# Tuning a nanobody against a FeoC domain protein

The target is a transcriptional regulator HTH-type FeoC domain-containing protein from Chitinibacteraceae.

Target sequence: MGLIELRDYLRDKGEVAAADIARHFGVQMSAVDQLAGEWVKRGKLAQSLPGGSCSKNGSGCSGCCSSPTGSFYRWLG

Starting nanobody, numbered sequentially along its chain: QVQLVESGGGLVQAGGSLRLSCAASGRTFSILSMGWFRQAPGKERDIVAAIDWSDGSTYYADSVKGRFTISRDNAKNTVYLQMNSLKPEDTAVYYCNAGVENKETDELEDSWGQGTQVTVSS

In silico complex, binder last:
């Protein structure tokens, strides 16, 4: 999976989970996060964290829910 | 129009070291990212390590962390992979990859080297 190959995959998609990208290319999710992060640094990719779907029931621990799906990415153009 | 030239592969005994080099050349380009992939017979090509050319941040596959080191020389448009503590399972063809921008057209492209064989014998 090259940097430009990642772009070509993402730019005709909506929002894609890092886990789905990793499965598609057969790479580790940390590789996806690194290469996608290069696009994020360049302002070409938006990263969304899964924390917004983490429900709290008043246990006092904000934002500490496990998020096994990883980040979400959307190509900005 | 960017050419990648790999070197440094070969045969080495388990526990040994090799250093791979990959030099990018061509007209009017800038590097976005460079990295190393490998492909063993009968397997898909796997990422090994990558370096972001903008800030020098690095990635390593879990299987090579602590053993391999990626580095770069900006002036020479060259990336290096220092491979230490080699194991027979590291045996593969290693490919250099670069994401580049053609400065004349503003088009982005992946460029790939021809591959260099690394063989680790026990």
């Amino acid at each position: 999976m090259g940097l430009i190959e990642l772009r070509d995959y993402l730019r005709d998609k909506g929002e894609v989970a890092a886990a789905d990208i990793a499965r598609h290319f057969g790479v580790q999710m940390s590789a996806v996060d690194q290469l996608a992060g290069e696009w994020v640094k360049r302002g070409k990719l938006a990263q969304s964290l899964p924390g917004g779907s983490c429900s709290k029931n008043g246990s006092g621990c904000s934002g500490c829910c496990s998020s096994p799906t990883g980040s979400f990415y959307r190509w900005l153009g | 129009q960017v050419q990648l030239v790999e070197s440094g592969g070969g045969l080495v005994q388990a526990g040994g070291s090799l250093r791979l080099s990959c030099a990018a050349s061509g007209r009017t380009f800038s590097i976005l990212s460079m990295g190393w992939f490998r492909q063993a017979p009968g397997k898909e090509r796997d990422i090994v390590a990558a370096i972001d050319w903008s800030d020098g941040s690095t990635y390593y596959a879990d299987s090579v962390k602590g053993r391999f080191t990626i580095s770069r020389d900006n002036a020479k448009n060259t990336v290096y992979l220092q491979m230490n503590s080699l194991k027979p399972e590291d045996t593969a063809v290693y490919y250099c990859n670069a994401g580049v921008e053609n400065k004349e057209t503003d088009e982005l492209e992946d460029s790939w080297g021809q591959g260099t064989q690394v063989t680790v014998s026990s």

All structures and binding outcomes described here come from computation, and none is measured.

## Trial 1

Q: What happens when the binder's isoleucine 51 changes to alanine in CDR2, and asparagine 97 to aspartate in CDR3?

A: The pair is predicted to be neutral. Ile51 only grazes target Glu38, as Asn97 does target Gly2, and neither replacement makes a lasting contact. There seems to be little to lose here. The starting design remains the current lead.

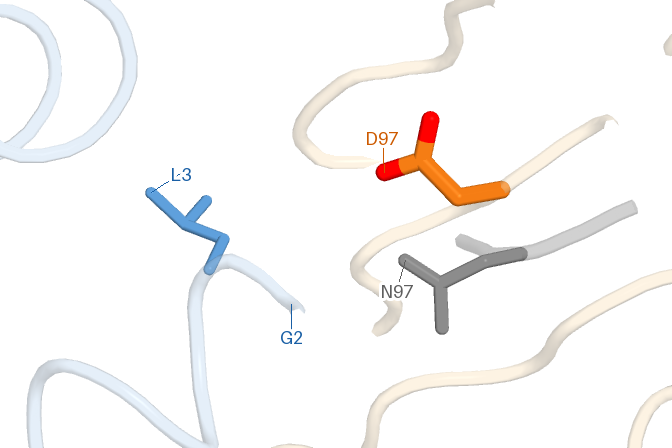
Asparagine 97 to aspartate, with the old side chain gray, the new one orange, and target Gly2 and Leu3 blue. Only one of the repeated predictions is pictured each time, with dashes for its possible hydrogen bonds; the description keeps to bonds found in a majority of the models.

## Trial 2

Q: What does changing glycine 99 to alanine in CDR3 do?

A: Computed binding goes up, and this becomes the current lead. Gly99 only brushes target Ile4, whereas Ala99 rests against both Leu3 and Ile4. The added methyl group probably fills space beside these hydrophobic residues. The gain comes although binder Leu32 loses contact with target Leu3, binder Leu108 leaves target Arg7, and binder Ser33 loses its hydrogen bond to target Glu38.

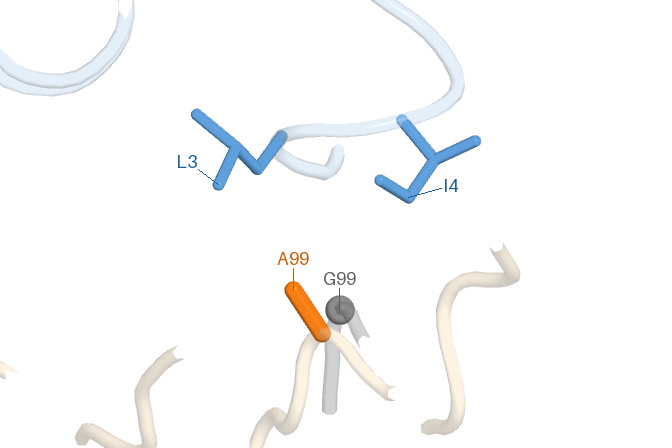
Glycine 99 to alanine, with target Leu3 and Ile4.

## Trial 3

Q: How does leucine 108 to glutamate in CDR3 fare?

A: Computed binding stays level, so the current lead keeps leucine. Glu108 preserves the contact with target Ile4 and adds packing and a salt bridge with target Arg7. The cost of drawing charged groups away from water may cancel that attraction.

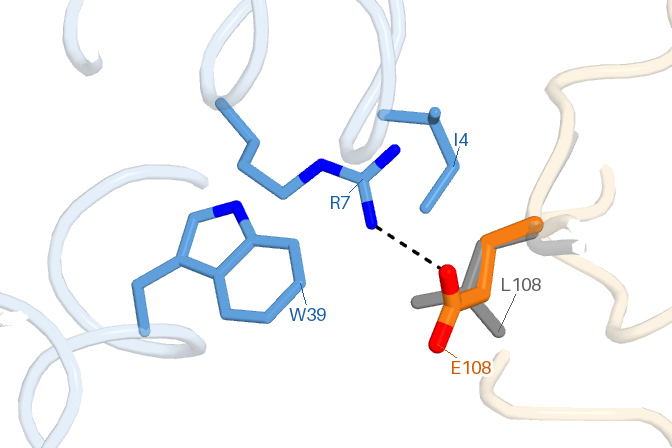
Leucine 108 to glutamate, with target Ile4, Arg7 and Trp39.

## Trial 4

Q: What follows from tyrosine 59 to arginine in CDR2, together with glutamate 109 to tyrosine in CDR3?

A: The variant is predicted to bind more tightly, and both changes enter the current lead. Tyr59 lies against target Gln34. Arg59 instead meets target Gly37, hydrogen-bonds to its backbone and forms a salt bridge with target Glu38. Binder position 109 only skims target Ile4, before and after.

Hydrogen bonds also appear between binder Asp46 and the backbone of target Ala31, and between the backbone of binder Tyr60 and target Gln34. Because the changes arrive together, neither can take the credit alone.

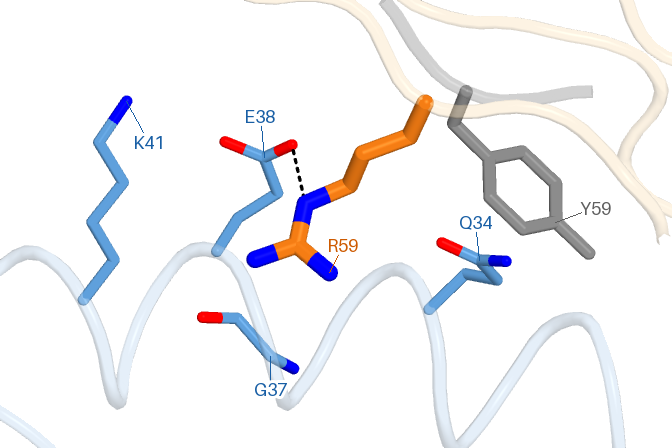
Tyrosine 59 to arginine, with target Gln34, Gly37, Glu38 and Lys41.

## Trial 5

Q: What is the effect of aspartate 110 to isoleucine in CDR3?

A: It is predicted to be strongly deleterious and is dropped. Asp110 sits against target Gly2 and Ile4 and hydrogen-bonds to the backbone of Leu3, Ile4 and Glu5, despite the like charge of Glu5. A target helix begins here, and a helix's first turn exposes NH groups that suit a carboxylate. Isoleucine cannot accept these bonds, which may explain why the variant has no reliable modelled placement.

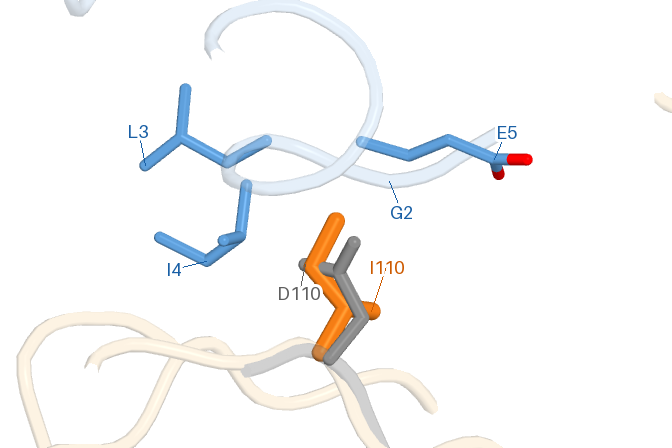
Aspartate 110 to isoleucine, overlaid on the earlier design's pose, with target Gly2, Leu3, Ile4 and Glu5.

## Trial 6

Q: How does the design respond to aspartate 52 to leucine in CDR2?

A: Computed binding goes down sharply, and the current lead stands. Asp52 forms salt bridges with target Lys41 and Arg42 while lying near the like-charged Glu38. Leu52 makes only glancing contact with Arg42, and binder Arg59 loses its hold on target Gly37. A hydrophobic side chain that cannot hydrogen-bond probably fits poorly among these charges.

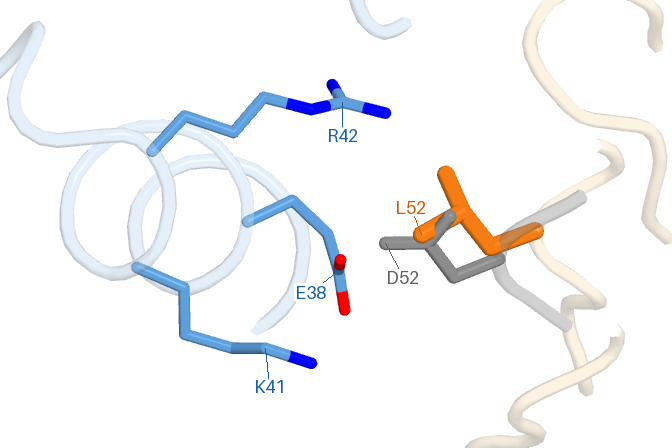
Aspartate 52 to leucine, with target Glu38, Lys41 and Arg42.

## Trial 7

Q: What about aspartate 110 to glutamate in CDR3?

A: This variant is predicted to bind much more weakly and is set aside. Glu110 keeps the same contacts with target Gly2 through Glu5, so the local interactions do not explain the drop. Farther away, binder Asp46 loses its hydrogen bond to target Ala31, and binder Arg59 parts from target Gly37. Perhaps accommodating the longer side chain shifts the whole nanobody.

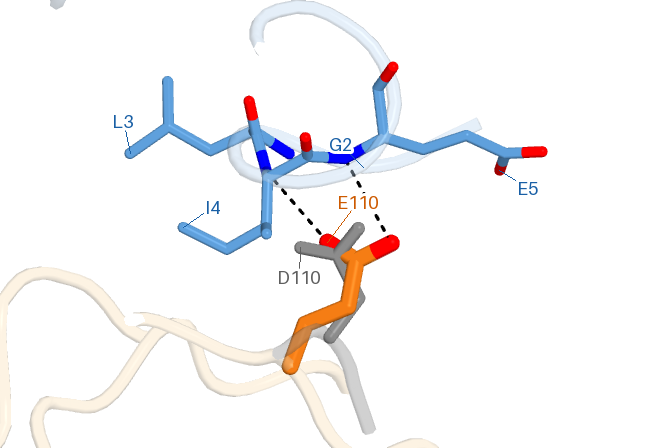
Aspartate 110 to glutamate, with target Gly2, Leu3, Ile4 and Glu5.

## Trial 8

Q: What comes of combining aspartate 55 to glycine in CDR2 with alanine 99 to leucine in CDR3?

A: The combination is expected to hurt greatly, and neither change is kept. In the current lead, Asp55 forms a salt bridge with target Lys41, and Ala99 nestles against target Leu3 and Ile4. The variant cannot be placed with confidence. Glycine removes a charge and leucine may crowd its neighbours, but either or both could be responsible.

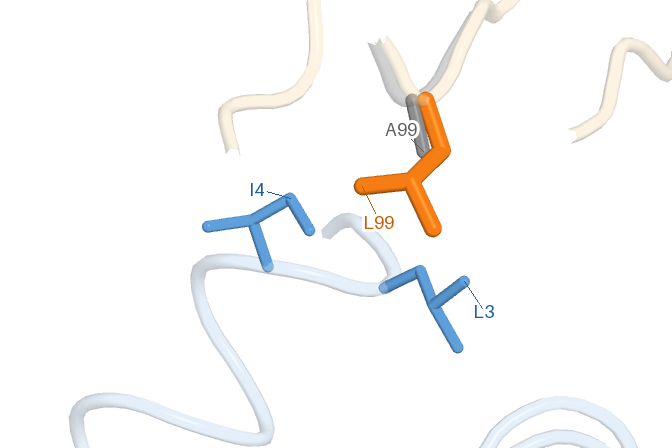
Alanine 99 to leucine, overlaid on the earlier design's pose, with target Leu3 and Ile4.

## Trial 9

Q: How does aspartate 110 to leucine in CDR3 turn out?

A: Computed binding falls steeply, so aspartate stays. No dependable bound arrangement emerges. Like isoleucine, leucine has no side-chain oxygen to offer the backbone of target Leu3, Ile4 and Glu5, and hydrophobic bulk apparently cannot compensate.

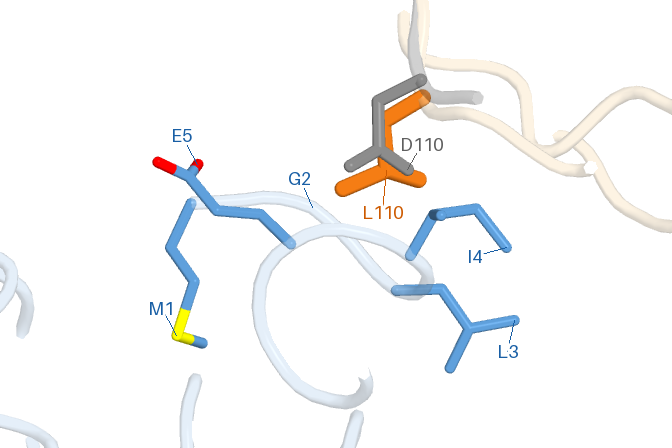
Aspartate 110 to leucine, overlaid on the earlier design's pose, with target Met1 through Glu5.

## Trial 10

Q: What does leucine 32 to isoleucine do in CDR1?

A: It is predicted to be neutral and is not adopted. Leu32 lightly touches target Arg42, and Ile32 brushes both Arg42 and Leu3, so the branching seems unimportant. Binder Arg59 loses its contacts with target Gly37 here too, suggesting that this loss alone does not explain trials 6 and 7.

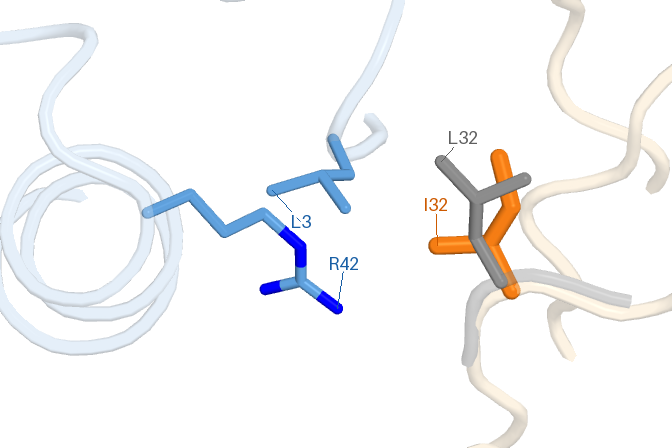
Leucine 32 to isoleucine, with target Leu3 and Arg42.

## Trial 11

Q: What happens with arginine 59 to threonine in CDR2?

A: Computed binding is about the same, and the current lead keeps arginine. Thr59 gives up the Gly37 contacts and Glu38 salt bridge on the target, only grazing Gln34 and Glu38. Binder Tyr60 loses its hydrogen bond to target Gln34, while binder Ile47 gains contact with target Leu35. Either that new contact compensates, or arginine contributes less than its interactions suggest.

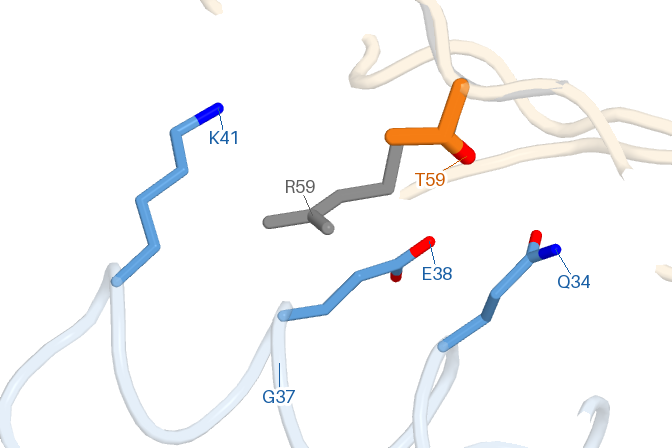
Arginine 59 to threonine, with target Gln34, Gly37, Glu38 and Lys41.

## Trial 12

Q: What results from aspartate 110 to valine in CDR3?

A: Much weaker binding is predicted, leaving the current lead unchanged. The variant's position on the target is uncertain. Valine is nearer to aspartate in size, but it cannot hydrogen-bond to the target helix's first turn, which is the likely cause.

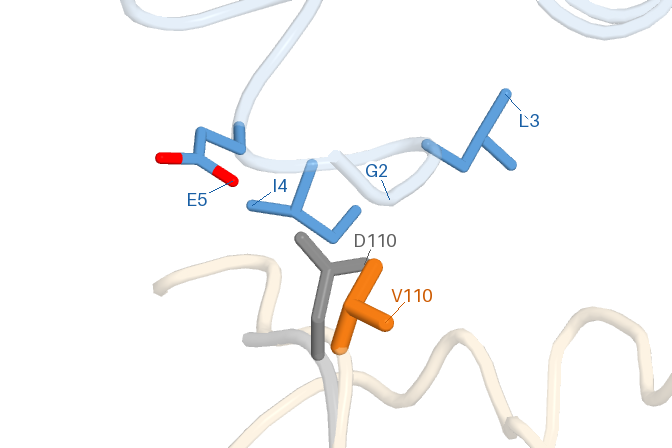
Aspartate 110 to valine, overlaid on the earlier design's pose, with target Gly2, Leu3, Ile4 and Glu5.

## Trial 13

Q: How does arginine 59 to lysine in CDR2 compare?

A: It is expected neither to help nor to hurt, and is not carried forward. Lys59 retains the salt bridge with target Glu38 and leans on Gln34 in place of Gly37. As with threonine, binder Ile47 gains target Leu35 and binder Tyr60 loses its bond to Gln34. The position appears to allow several arrangements.

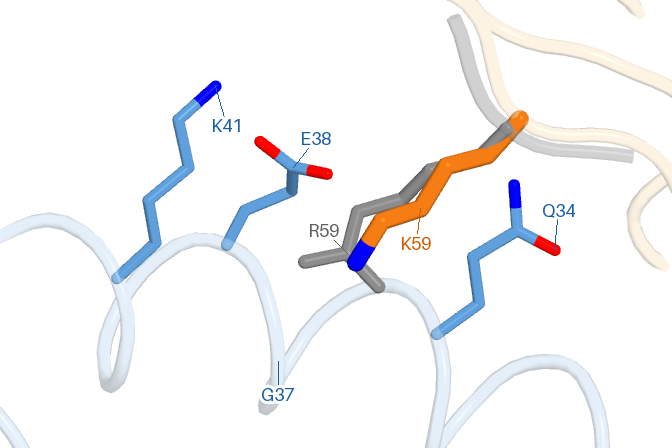
Arginine 59 to lysine, with target Gln34, Gly37, Glu38 and Lys41.

## Trial 14

Q: What is the effect of leucine 32 to phenylalanine in CDR1?

A: Predicted binding hardly moves, so leucine remains. Where Leu32 just reaches target Arg42, the aromatic ring lies against Leu3, Trp39 and Arg42. The contacts do not reveal why this extra packing brings no gain.

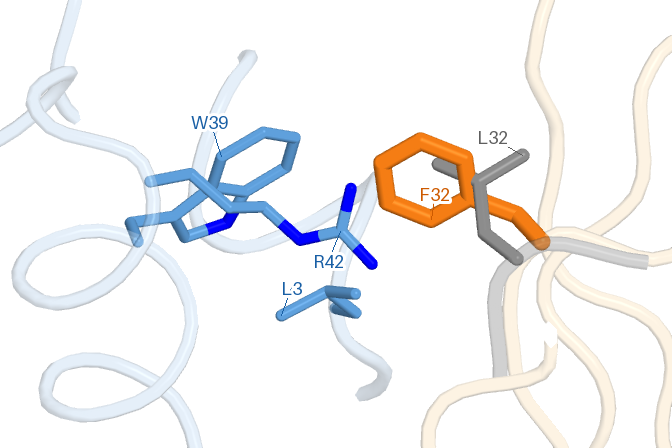
Leucine 32 to phenylalanine, with target Leu3, Trp39 and Arg42.

## Trial 15

Q: What follows from aspartate 52 to asparagine in CDR2?

A: The change is predicted to be beneficial and joins the current lead. Asn52 gives up the salt bridges with target Lys41 and Arg42, but settles against target Glu38 and hydrogen-bonds to it. Trading repulsion for a hydrogen bond plausibly outweighs the lost bridges. Leucine also removes the charge, so its predicted drop suggests that keeping a small polar group matters.

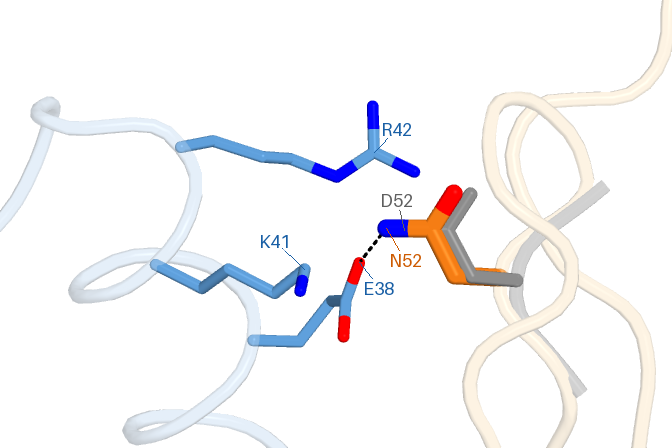
Aspartate 52 to asparagine, with target Glu38, Lys41 and Arg42.

## Trial 16

Q: What do leucine 32 to arginine in CDR1 and serine 57 to tyrosine in CDR2 do together?

A: Computed binding goes down, and both are discarded. In the current lead, Leu32 rests on target Arg42 and hydrogen-bonds to it through its own backbone. Arg32 holds no stable contact, while position 57 only skims target Lys41 either way.

Binder Asn52, Asp55 and Arg59 lose their polar links to target Glu38, Lys41 and Gly37, respectively, though binder Asp110 gains packing with target Glu5. Repulsion between the arginines or the bulk of tyrosine could be responsible, but this trial cannot separate them.

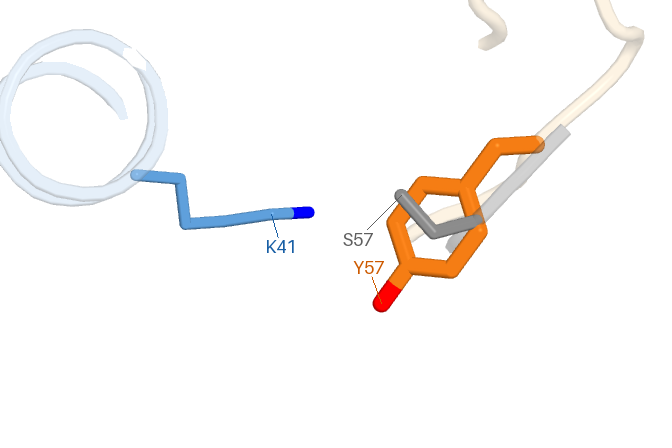
Serine 57 to tyrosine, with target Lys41.

## The resulting design

The best design overall comes from trial 15 and is predicted to bind far more tightly than the start. It carries aspartate 52 to asparagine, tyrosine 59 to arginine, glycine 99 to alanine and glutamate 109 to tyrosine.

Final sequence: QVQLVESGGGLVQAGGSLRLSCAASGRTFSILSMGWFRQAPGKERDIVAAINWSDGSTRYADSVKGRFTISRDNAKNTVYLQMNSLKPEDTAVYYCNAAVENKETDELYDSWGQGTQVTVSS

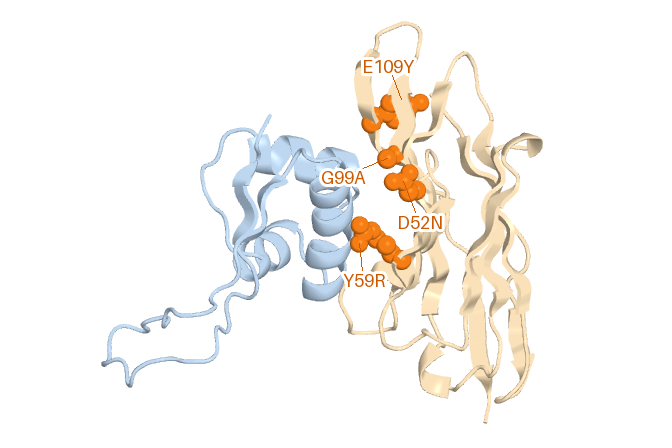
The final complex, with the target pale blue, the binder pale orange and the changed side chains as orange spheres.

## What this target wants from a binder

At the start of the target's first helix, the predictions favor aspartate at binder position 110 to hydrogen-bond with the backbone, and a small alanine at 99 against target Leu3 and Ile4. At the charged patch, they favor a neutral, polar asparagine at 52 facing target Glu38.

Binder Asp55 pairs with target Lys41, and framework residues including Phe37 and Glu44 through Ile47 meet the target between Gly26 and Leu35, although no trial isolates their worth. Other binder positions are tolerant: arginine, lysine or threonine serves at 59, leucine, isoleucine or phenylalanine at 32, and leucine or glutamate at 108.

The predictions disfavor aliphatic side chains or even glutamate at 110, and leucine at 52. They also disfavor Gly55 with Leu99 and Arg32 with Tyr57, each tested only as a pair.